The target was a DRBM domain-containing protein from the fungal order Polyporales, and the sequence used may represent just one domain of it. The site recognized by the binder, an antibody Fv, spanned helices near both ends of the target chain, a turn between strands, and the C-terminal tail.

Target sequence: MTRYAVELNNYLQRQGQLHALHWGEEHIGPAGKKEWKVTCNINGEVKGVGISAQKGAAKDLAAKEAMANLGLTIG

Starting Fv: VH: EVQLVQSGAEVKKPGESLKISCKGSGYTFTKYWIGWVRQMPGKGLEWMGIINPYNSKTRYSPSFQGQVTISADKSITTAYLQWSSLKASDTAMYYCARDTFGGYMDYWGQGTLVTVSS VL: DIVMTQTPLSSPVTLGQPASISCRSSQSLNENSIFISLSWLQQRPGQPPRLLIYDVSNRASGVPDRFSGSGAGTDFTLKISRVEAEDVGVYYCMQGWELPRTFGGGTKVEIK

Computed backbone of the complex, before any changes:
């Protein structure tokens, strides 16, 4: 896991809310130019989206956006 | 606009049951947690526990586990704190507060004074 | 459970002079720099608590800039640069790092 996705996961676990976190993952785009689209879902709502050639990077982008939208300070 | 409105003051005798309420408005109720805080007369704040209204999961401070029940009814945007059998030592001000995913309590109810005397 | 220790218990100050309140946690609240879940609450006489500072240093909406927060790890400070009469009350730190949430014991700010 990337830094932001790991940190969000650990934070929600400390809050007893890890089960509220769900990742959507899909490979998008034309053949030969596929990218990963990762969504970070909290309590059934999309809170972040990341797109990257690497799944881990897409997940980290999604987590970073989700933390900002949840009001978590990224320091 | 965000408001947490608590039920009115209560005067009770030991052994009686009680359920006090905290109604949220001005926001999406299921997107935030509701915490309960006790303040005994002249004393500091004590965190009692929390509920996630989305899934009804609760967590209690060890000092309050088994002493109170926290619940919520999301259809009427209301959280509850209840005792099955009050003690004189339950005399206190009780606050509800909205607990964020950021780990802070940003809006507070006005408080419910509970007085338990024989 | 994370224990939060506040000092001083009472802080009598002259109007217009600074006040400084310390909060120490029994374990680090930011082992990494991403999450710093330490907040400060103000409770004026006869009122419910009010969020003052979140995430160590961010002022809540409507909080005057004479209030500032700082710190890291286990040591955190709330400063009031020039105390006004409306600042009288009890101030609490709270950790949001984990459940259960825990409060400091409170610091009473008074005008002397």
């Amino acid at each position: 896991m990337t830094r932001y996705a790991v940190e969000l996961n650990n934070y929600l676990q400390r809050q007893g809310q890890l089960h509220a976190l769900h990742w959507g993952e899909e490979h998008i785009g034309p053949a030969g130019k596929k990218e990963w689209k990762v969504t970070c879902n909290i309590n059934g709502e999309v809170k972040g989206v990341g797109i990257s050639a690497q799944k881990g990077a897409a997940k980290d982008l999604a987590a970073k956006e989700a933390m900002a939208n949840l009001g978590l300070t990224i320091g | 606009e965000v408001q947490l409105v608590q039920s009115g003051a209560e005067v009770k005798k030991p052994g009686e049951s009680l359920k006090i309420s905290c109604k949220g408005s001005g926001y999406t109720f299921t997107k935030y947690w509701i915490g309960w805080v006790r303040q005994m007369p002249g004393k500091g704040l004590e965190w009692m526990g929390i509920i996630n209204p989305y899934n009804s999961k609760t967590r209690y401070s060890p000092s309050f586990q088994g002493q109170v029940t926290i619940s919520a009814d999301k259809s009427i945007t209301t959280a509850y704190l209840q005792w099955s059998s009050l003690k004189a030592s339950d005399t206190a001000m009780y606050y509800c507060a909205r607990d964020t995913f950021g780990g802070y309590m940003d809006y507070w109810g006005q408080g419910t004074l509970v007085t338990v005397s024989s | 459970d994370i224990v939060m220790t506040q000092t001083p218990l009472s802080s009598p100050v002259t109007l217009g002079q600074p006040a400084s309140i310390s909060c120490r946690s029994s374990q680090s609240l930011n082992e990494n720099s991403i999450f710093i879940s330490l907040s400060w609450l103000q409770q004026r006489p006869g009122q419910p608590p009010r969020l003052l500072i979140y995430d160590v240093s961010n002022r809540a909406s409507g909080v005057p800039d004479r209030f500032s927060g700082s710190g890291a790890g286990t040591d955190f400070t709330l400063k009031i640069s020039r105390v006004e009469a409306e600042d009288v009350g009890v101030y609490y730190c709270m950790q949001g790092w984990e459940l259960p949430r825990t409060f400091g014991g409170g610091t009473k700010v008074e005008i002397k």

Every gain, loss and tie described here is a computational estimate, and the structures too were modelled rather than measured. Antibody residues are marked VH or VL, and unmarked residues belong to the target. Numbering runs sequentially along each chain and follows no antibody scheme. Each design made one substitution in the incumbent, the best design up to that point.

The first design was VH Tyr54Ala, in CDR-H2, where the tyrosine lay against Asn43 and hydrogen-bonded to its backbone. Predicted affinity decreased, and the starting Fv remained the incumbent. The variant could not be placed reliably on the target, but alanine was probably too small to cover the turn as the ring had.

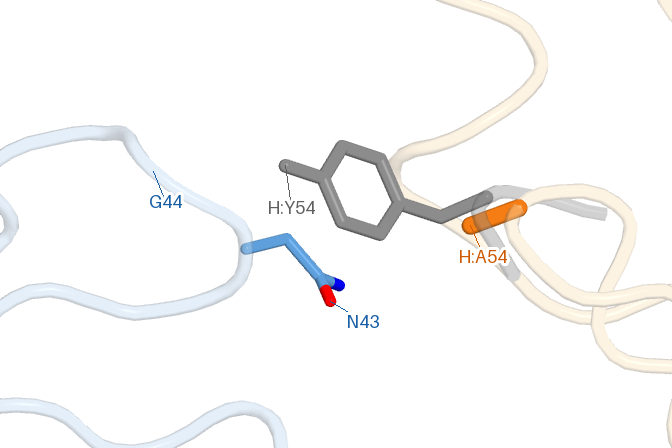
VH Tyr54Ala beside Asn43 and Gly44, with the old side chain in gray, the new one in orange and target residues in blue. The close-ups each come from a single predicted structure, whose polar contacts are dashed; the text counts only contacts that most of the models share.

VL Ser37Thr changed a CDR-L1 serine that had no consistent contact with the target. This design came out ahead in the prediction and became the incumbent. Threonine only grazed Tyr11 and Leu72, while VH Phe101 traded its contact with Leu12 for one with Asn43. The added methyl group may have filled a small gap, although such light contact is a thin explanation.

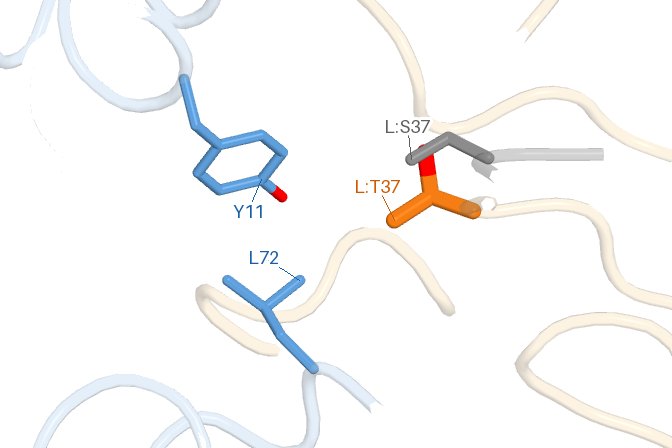
VL Ser37Thr with target residues Tyr11 and Leu72.

In CDR-L2, VL Asp55Tyr replaced an aspartate that rested on Thr73 and hydrogen-bonded to both its backbone and its side chain. The result was a poorer predicted binder, so aspartate stayed. Tyrosine bonded to the backbone of Gly71 and leaned on Gly71 and Leu72, but its neighbors suffered: VL Asn58 lost its bond to Thr73, VH Gly102 its bond to Leu70, and VH Tyr104 its contact with Gly71. The large ring apparently disturbed more than it supplied.

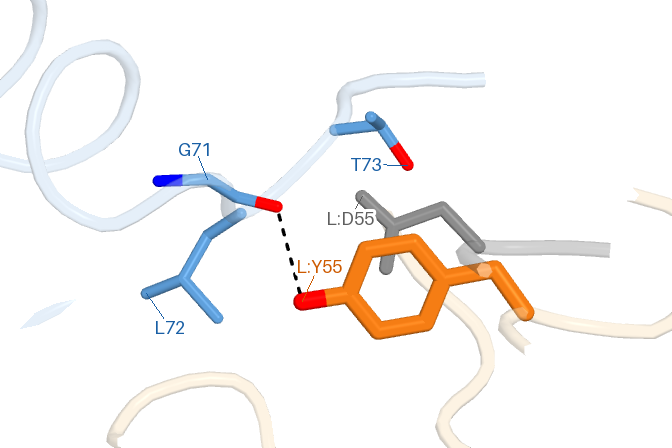
VL Asp55Tyr alongside Gly71, Leu72 and Thr73.

VH Gly103Met added a side chain in CDR-H3, at a glycine whose backbone hydrogen-bonded to Tyr11. It scored below the incumbent and was dropped. No dependable model of the complex emerged. Glycine fits tight spaces and adopts backbone angles that other residues resist, and either property could have mattered.

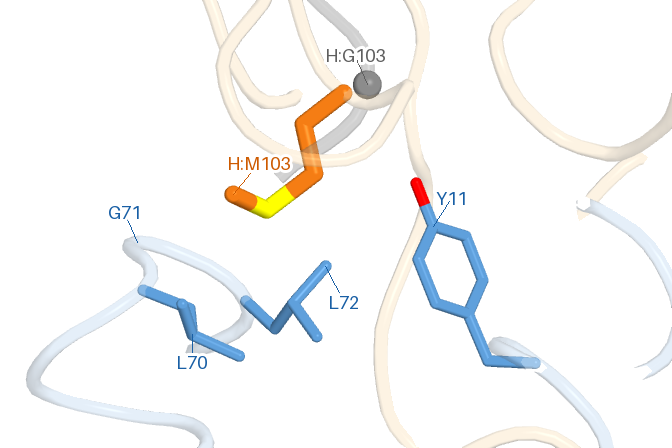
VH Gly103Met near Tyr11, Leu70, Gly71 and Leu72.

One position along, VH Tyr104Ile replaced a ring that lay against Gly71. Predicted affinity decreased sharply, and tyrosine was retained. The variant's binding geometry was uncertain. A glycine leaves the target backbone exposed to a flat ring, which branched isoleucine would imitate poorly, though so large a loss suggests the tyrosine may also have supported its own loop.

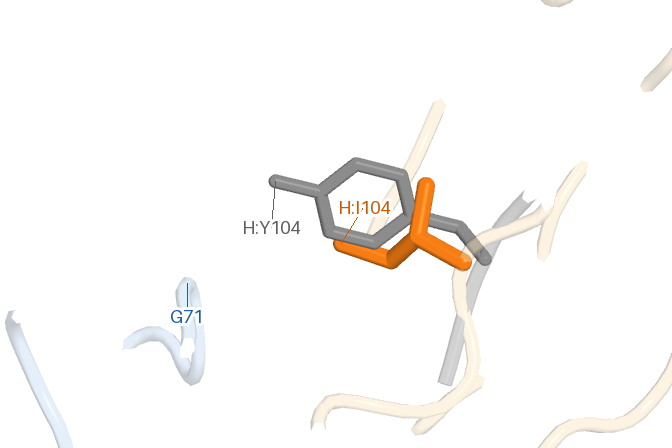
VH Tyr104Ile next to Gly71.

VH Gly102Ser altered a glycine joined to Leu70 by a hydrogen bond between their backbones. The design came out behind in the prediction and was set aside. With no trustworthy structure to inspect, one can only infer that even a small side chain hindered this close approach.

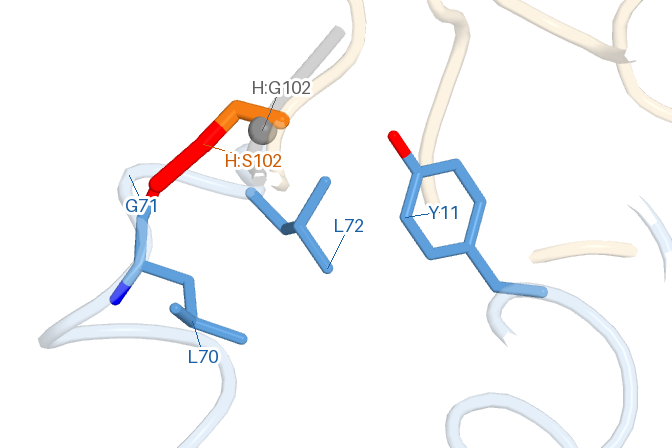
VH Gly102Ser with Tyr11, Leu70, Gly71 and Leu72.

Next came VH Phe101Asn. The phenylalanine nestled against Ile42, Asn43 and Leu70, and its backbone bonded to Tyr11. The substitution was predicted to diminish binding and was not kept. Its new contacts could not be assigned with confidence, but a short polar amide would be an unlikely stand-in for a ring among hydrophobic side chains.

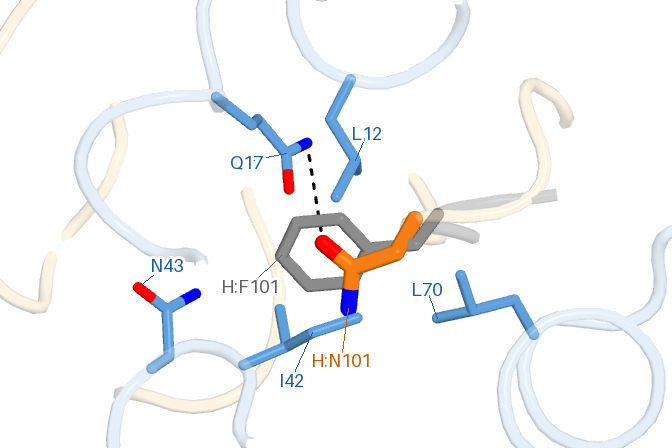
VH Phe101Asn amid Leu12, Gln17, Ile42, Asn43 and Leu70.

VL Trp97Tyr exchanged aromatic rings in CDR-L3, where tryptophan pressed against Arg14 and used its backbone to bond with Arg14 and Gln15. Predicted affinity was essentially unchanged, and the incumbent stood. Tyrosine preserved all these interactions, suggesting that either ring could serve. New CDR-L1 contacts with Thr2, Glu7 and Arg14 brought no evident net benefit.

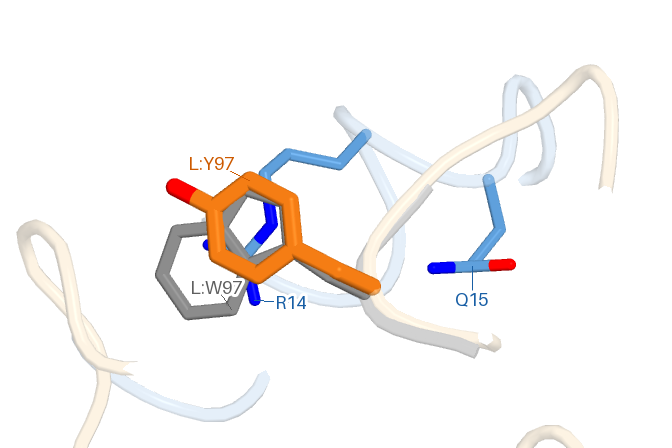
VL Trp97Tyr beside Arg14 and Gln15.

Back in CDR-H2, VH Asn52Tyr replaced an asparagine that hydrogen-bonded to both Gln17 and Asn43. This design scored below the incumbent and went no further. How it sat on the target was unresolved. A compact amide can donate and accept hydrogen bonds at short range, and the longer tyrosine probably could not bridge the same partners.

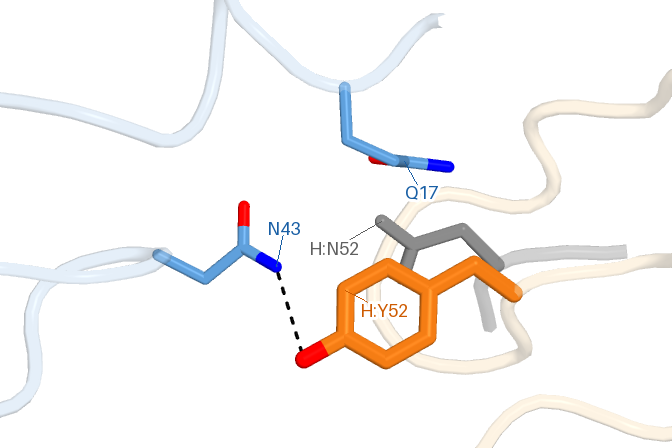
VH Asn52Tyr with Gln17 and Asn43.

VH Gly103Ile put a branched side chain on the glycine whose backbone bonded to Tyr11. Predicted affinity decreased, leaving the incumbent in place. The modelling settled on no clear arrangement, but, as with methionine, crowding or backbone strain was a plausible cause.

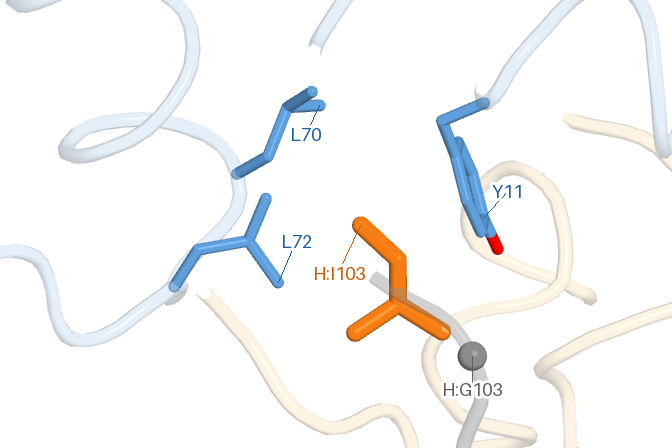
VH Gly103Ile near Tyr11, Leu70 and Leu72.

VL Ile34Asp introduced a charge into CDR-L1. The isoleucine touched Tyr4, Glu7 and Ile74, and its backbone paired with that of Gly75. The variant was a far poorer predicted binder and was discarded. Although its position on the target was uncertain, aspartate would be expected to sacrifice hydrophobic contact while bringing a negative charge close to Glu7.

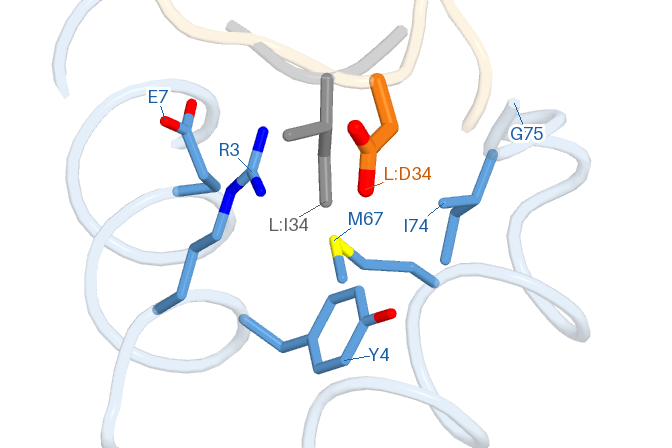
VL Ile34Asp, overlaid on the earlier design's pose, with Arg3, Tyr4, Glu7, Met67, Ile74 and Gly75.

In CDR-H1, VH Trp33Arg replaced a tryptophan lying across Gln15 and Gln17. The prediction put it about level with the incumbent, so tryptophan stayed. Arginine kept the Gln17 contact and hydrogen-bonded to the backbone and side chain of Gln15, while VH Phe101 gained contact with Gln17. The cost of immobilizing a flexible, charged side chain and stripping away its water may have offset the new bonds.

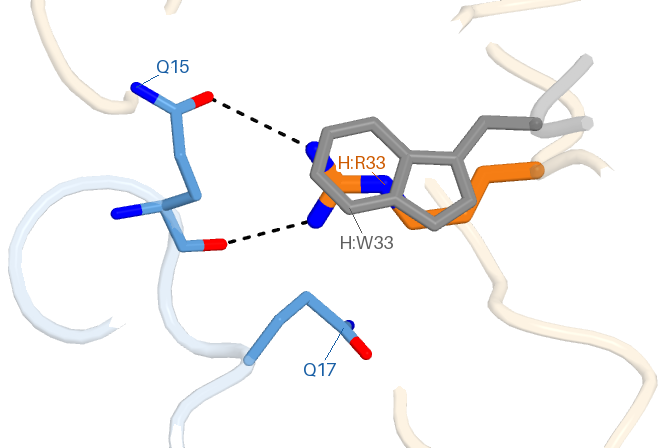
VH Trp33Arg beside Gln15 and Gln17.

VH Gly103Gln placed a polar side chain at the CDR-H3 glycine that bonded to Tyr11. It came out behind in the prediction, and glycine was kept. No reliable complex was obtained. With flexible, branched and polar replacements all falling short, the difficulty seemed to lie in bulk or backbone shape more than polarity.

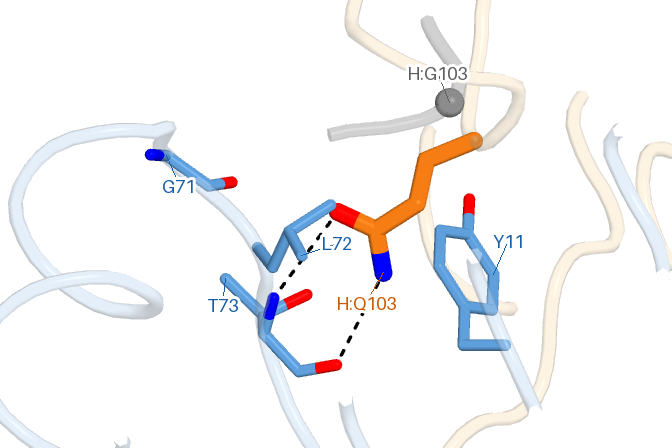
VH Gly103Gln with Tyr11, Gly71, Leu72 and Thr73.

VL Leu99Thr changed a CDR-L3 leucine that rested against Gln15. Predicted affinity increased, and this design, which also carried VL Ser37Thr, became the incumbent. Threonine still touched Gln15 and now hydrogen-bonded to its backbone, while its own backbone bonded to that of Arg14. VL Glu98 also gained contact with Arg14, although VH Asn55 lost its bond to His19. The smaller, hydroxyl-bearing residue probably let the loop engage backbone groups exposed at the end of the target helix.

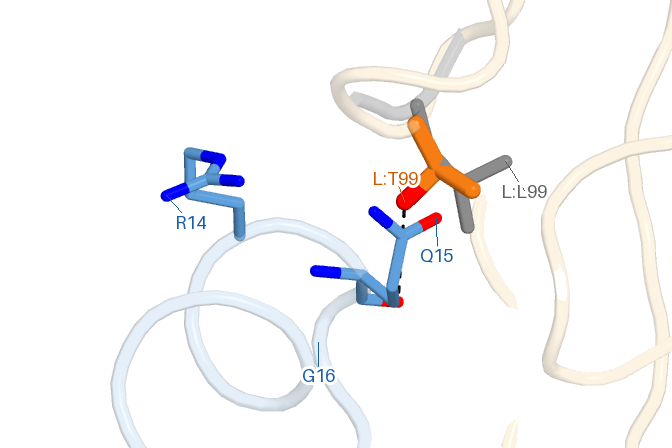
VL Leu99Thr alongside Arg14, Gln15 and Gly16.

VH Tyr54Phe removed the hydroxyl from a ring that, in this incumbent, covered Asn43 and Gly44. Predicted binding hardly moved, and the substitution was not adopted. Phenylalanine made the same contacts. Taken with the earlier alanine result, this suggested that the ring was the useful part of the tyrosine.

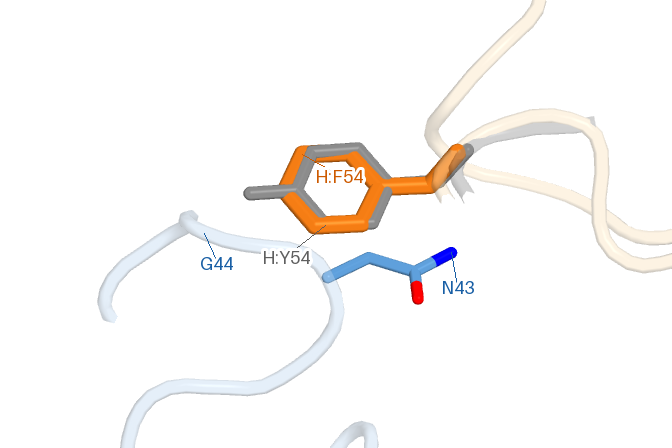
VH Tyr54Phe next to Asn43 and Gly44.

VH Trp33Ile put an aliphatic side chain in place of the tryptophan touching Gln15 and Gln17. It was predicted to boost binding greatly and became the incumbent. Isoleucine contacted only Gln17, which gained packing from VH Phe101 and lost it from VH Asn52, though the asparagine's hydrogen bond survived. A compact hydrophobic residue may have fitted better than tryptophan or arginine. The contacts alone did not explain the size of the gain, since the arginine design had also brought VH Phe101 against Gln17.

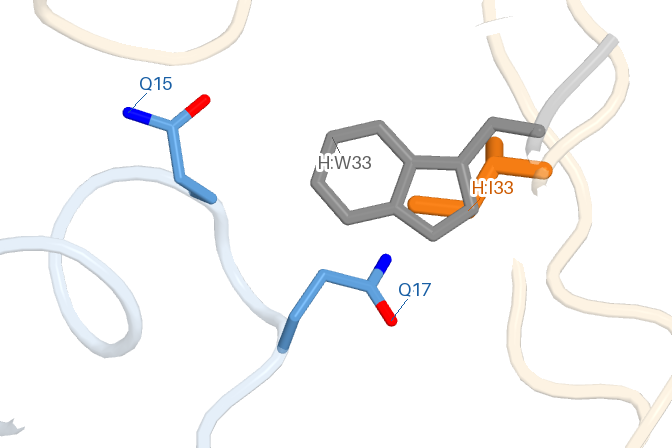
VH Trp33Ile with Gln15 and Gln17.

The best design overall combined VH Trp33Ile, VL Ser37Thr and VL Leu99Thr. It scored far above the starting Fv, and its interface was modelled with confidence.

Final Fv: VH: EVQLVQSGAEVKKPGESLKISCKGSGYTFTKYIIGWVRQMPGKGLEWMGIINPYNSKTRYSPSFQGQVTISADKSITTAYLQWSSLKASDTAMYYCARDTFGGYMDYWGQGTLVTVSS VL: DIVMTQTPLSSPVTLGQPASISCRSSQSLNENSIFITLSWLQQRPGQPPRLLIYDVSNRASGVPDRFSGSGAGTDFTLKISRVEAEDVGVYYCMQGWETPRTFGGGTKVEIK

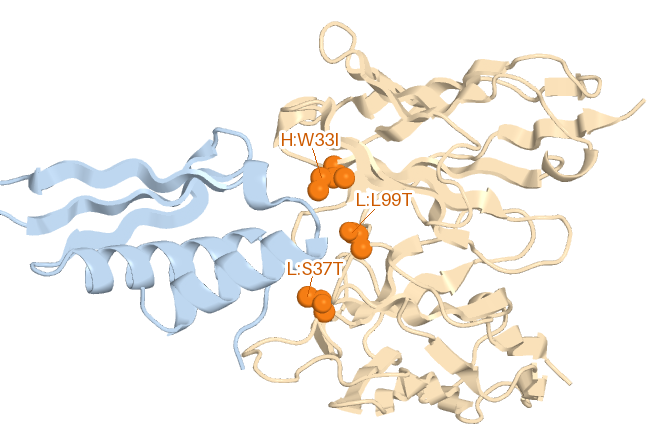
The whole final complex, with the target in pale blue, the Fv in pale orange and the side chains that differ from the start as orange spheres.

Against this target, the predictions favored a CDR-H3 with two glycines between aromatic residues. VH Phe101 supplied a ring for the patch around Ile42 and Leu70, VH Gly102 and VH Gly103 offered backbone bonds to Leu70 and Tyr11, and VH Tyr104 covered Gly71. Around that loop, they favored hydrophobic isoleucine at VL 34 and VH 33, threonine at VL 37 and VL 99, and short hydrogen-bonding side chains at VH 52 and VL 55. Either of the aromatic rings compared at VH 54 and at VL 97 served about equally well.

The predictions disfavored adding side chains to those glycines, removing the rings at VH 54, VH 101 or VH 104, placing an acid at VL 34, and swapping VH Asn52 or VL Asp55 for a bulky tyrosine. Extra hydrogen bonds did not always raise predicted affinity, and the gains all came from compact, branched side chains at positions facing Tyr11 and the stretch from Arg14 to Gln17.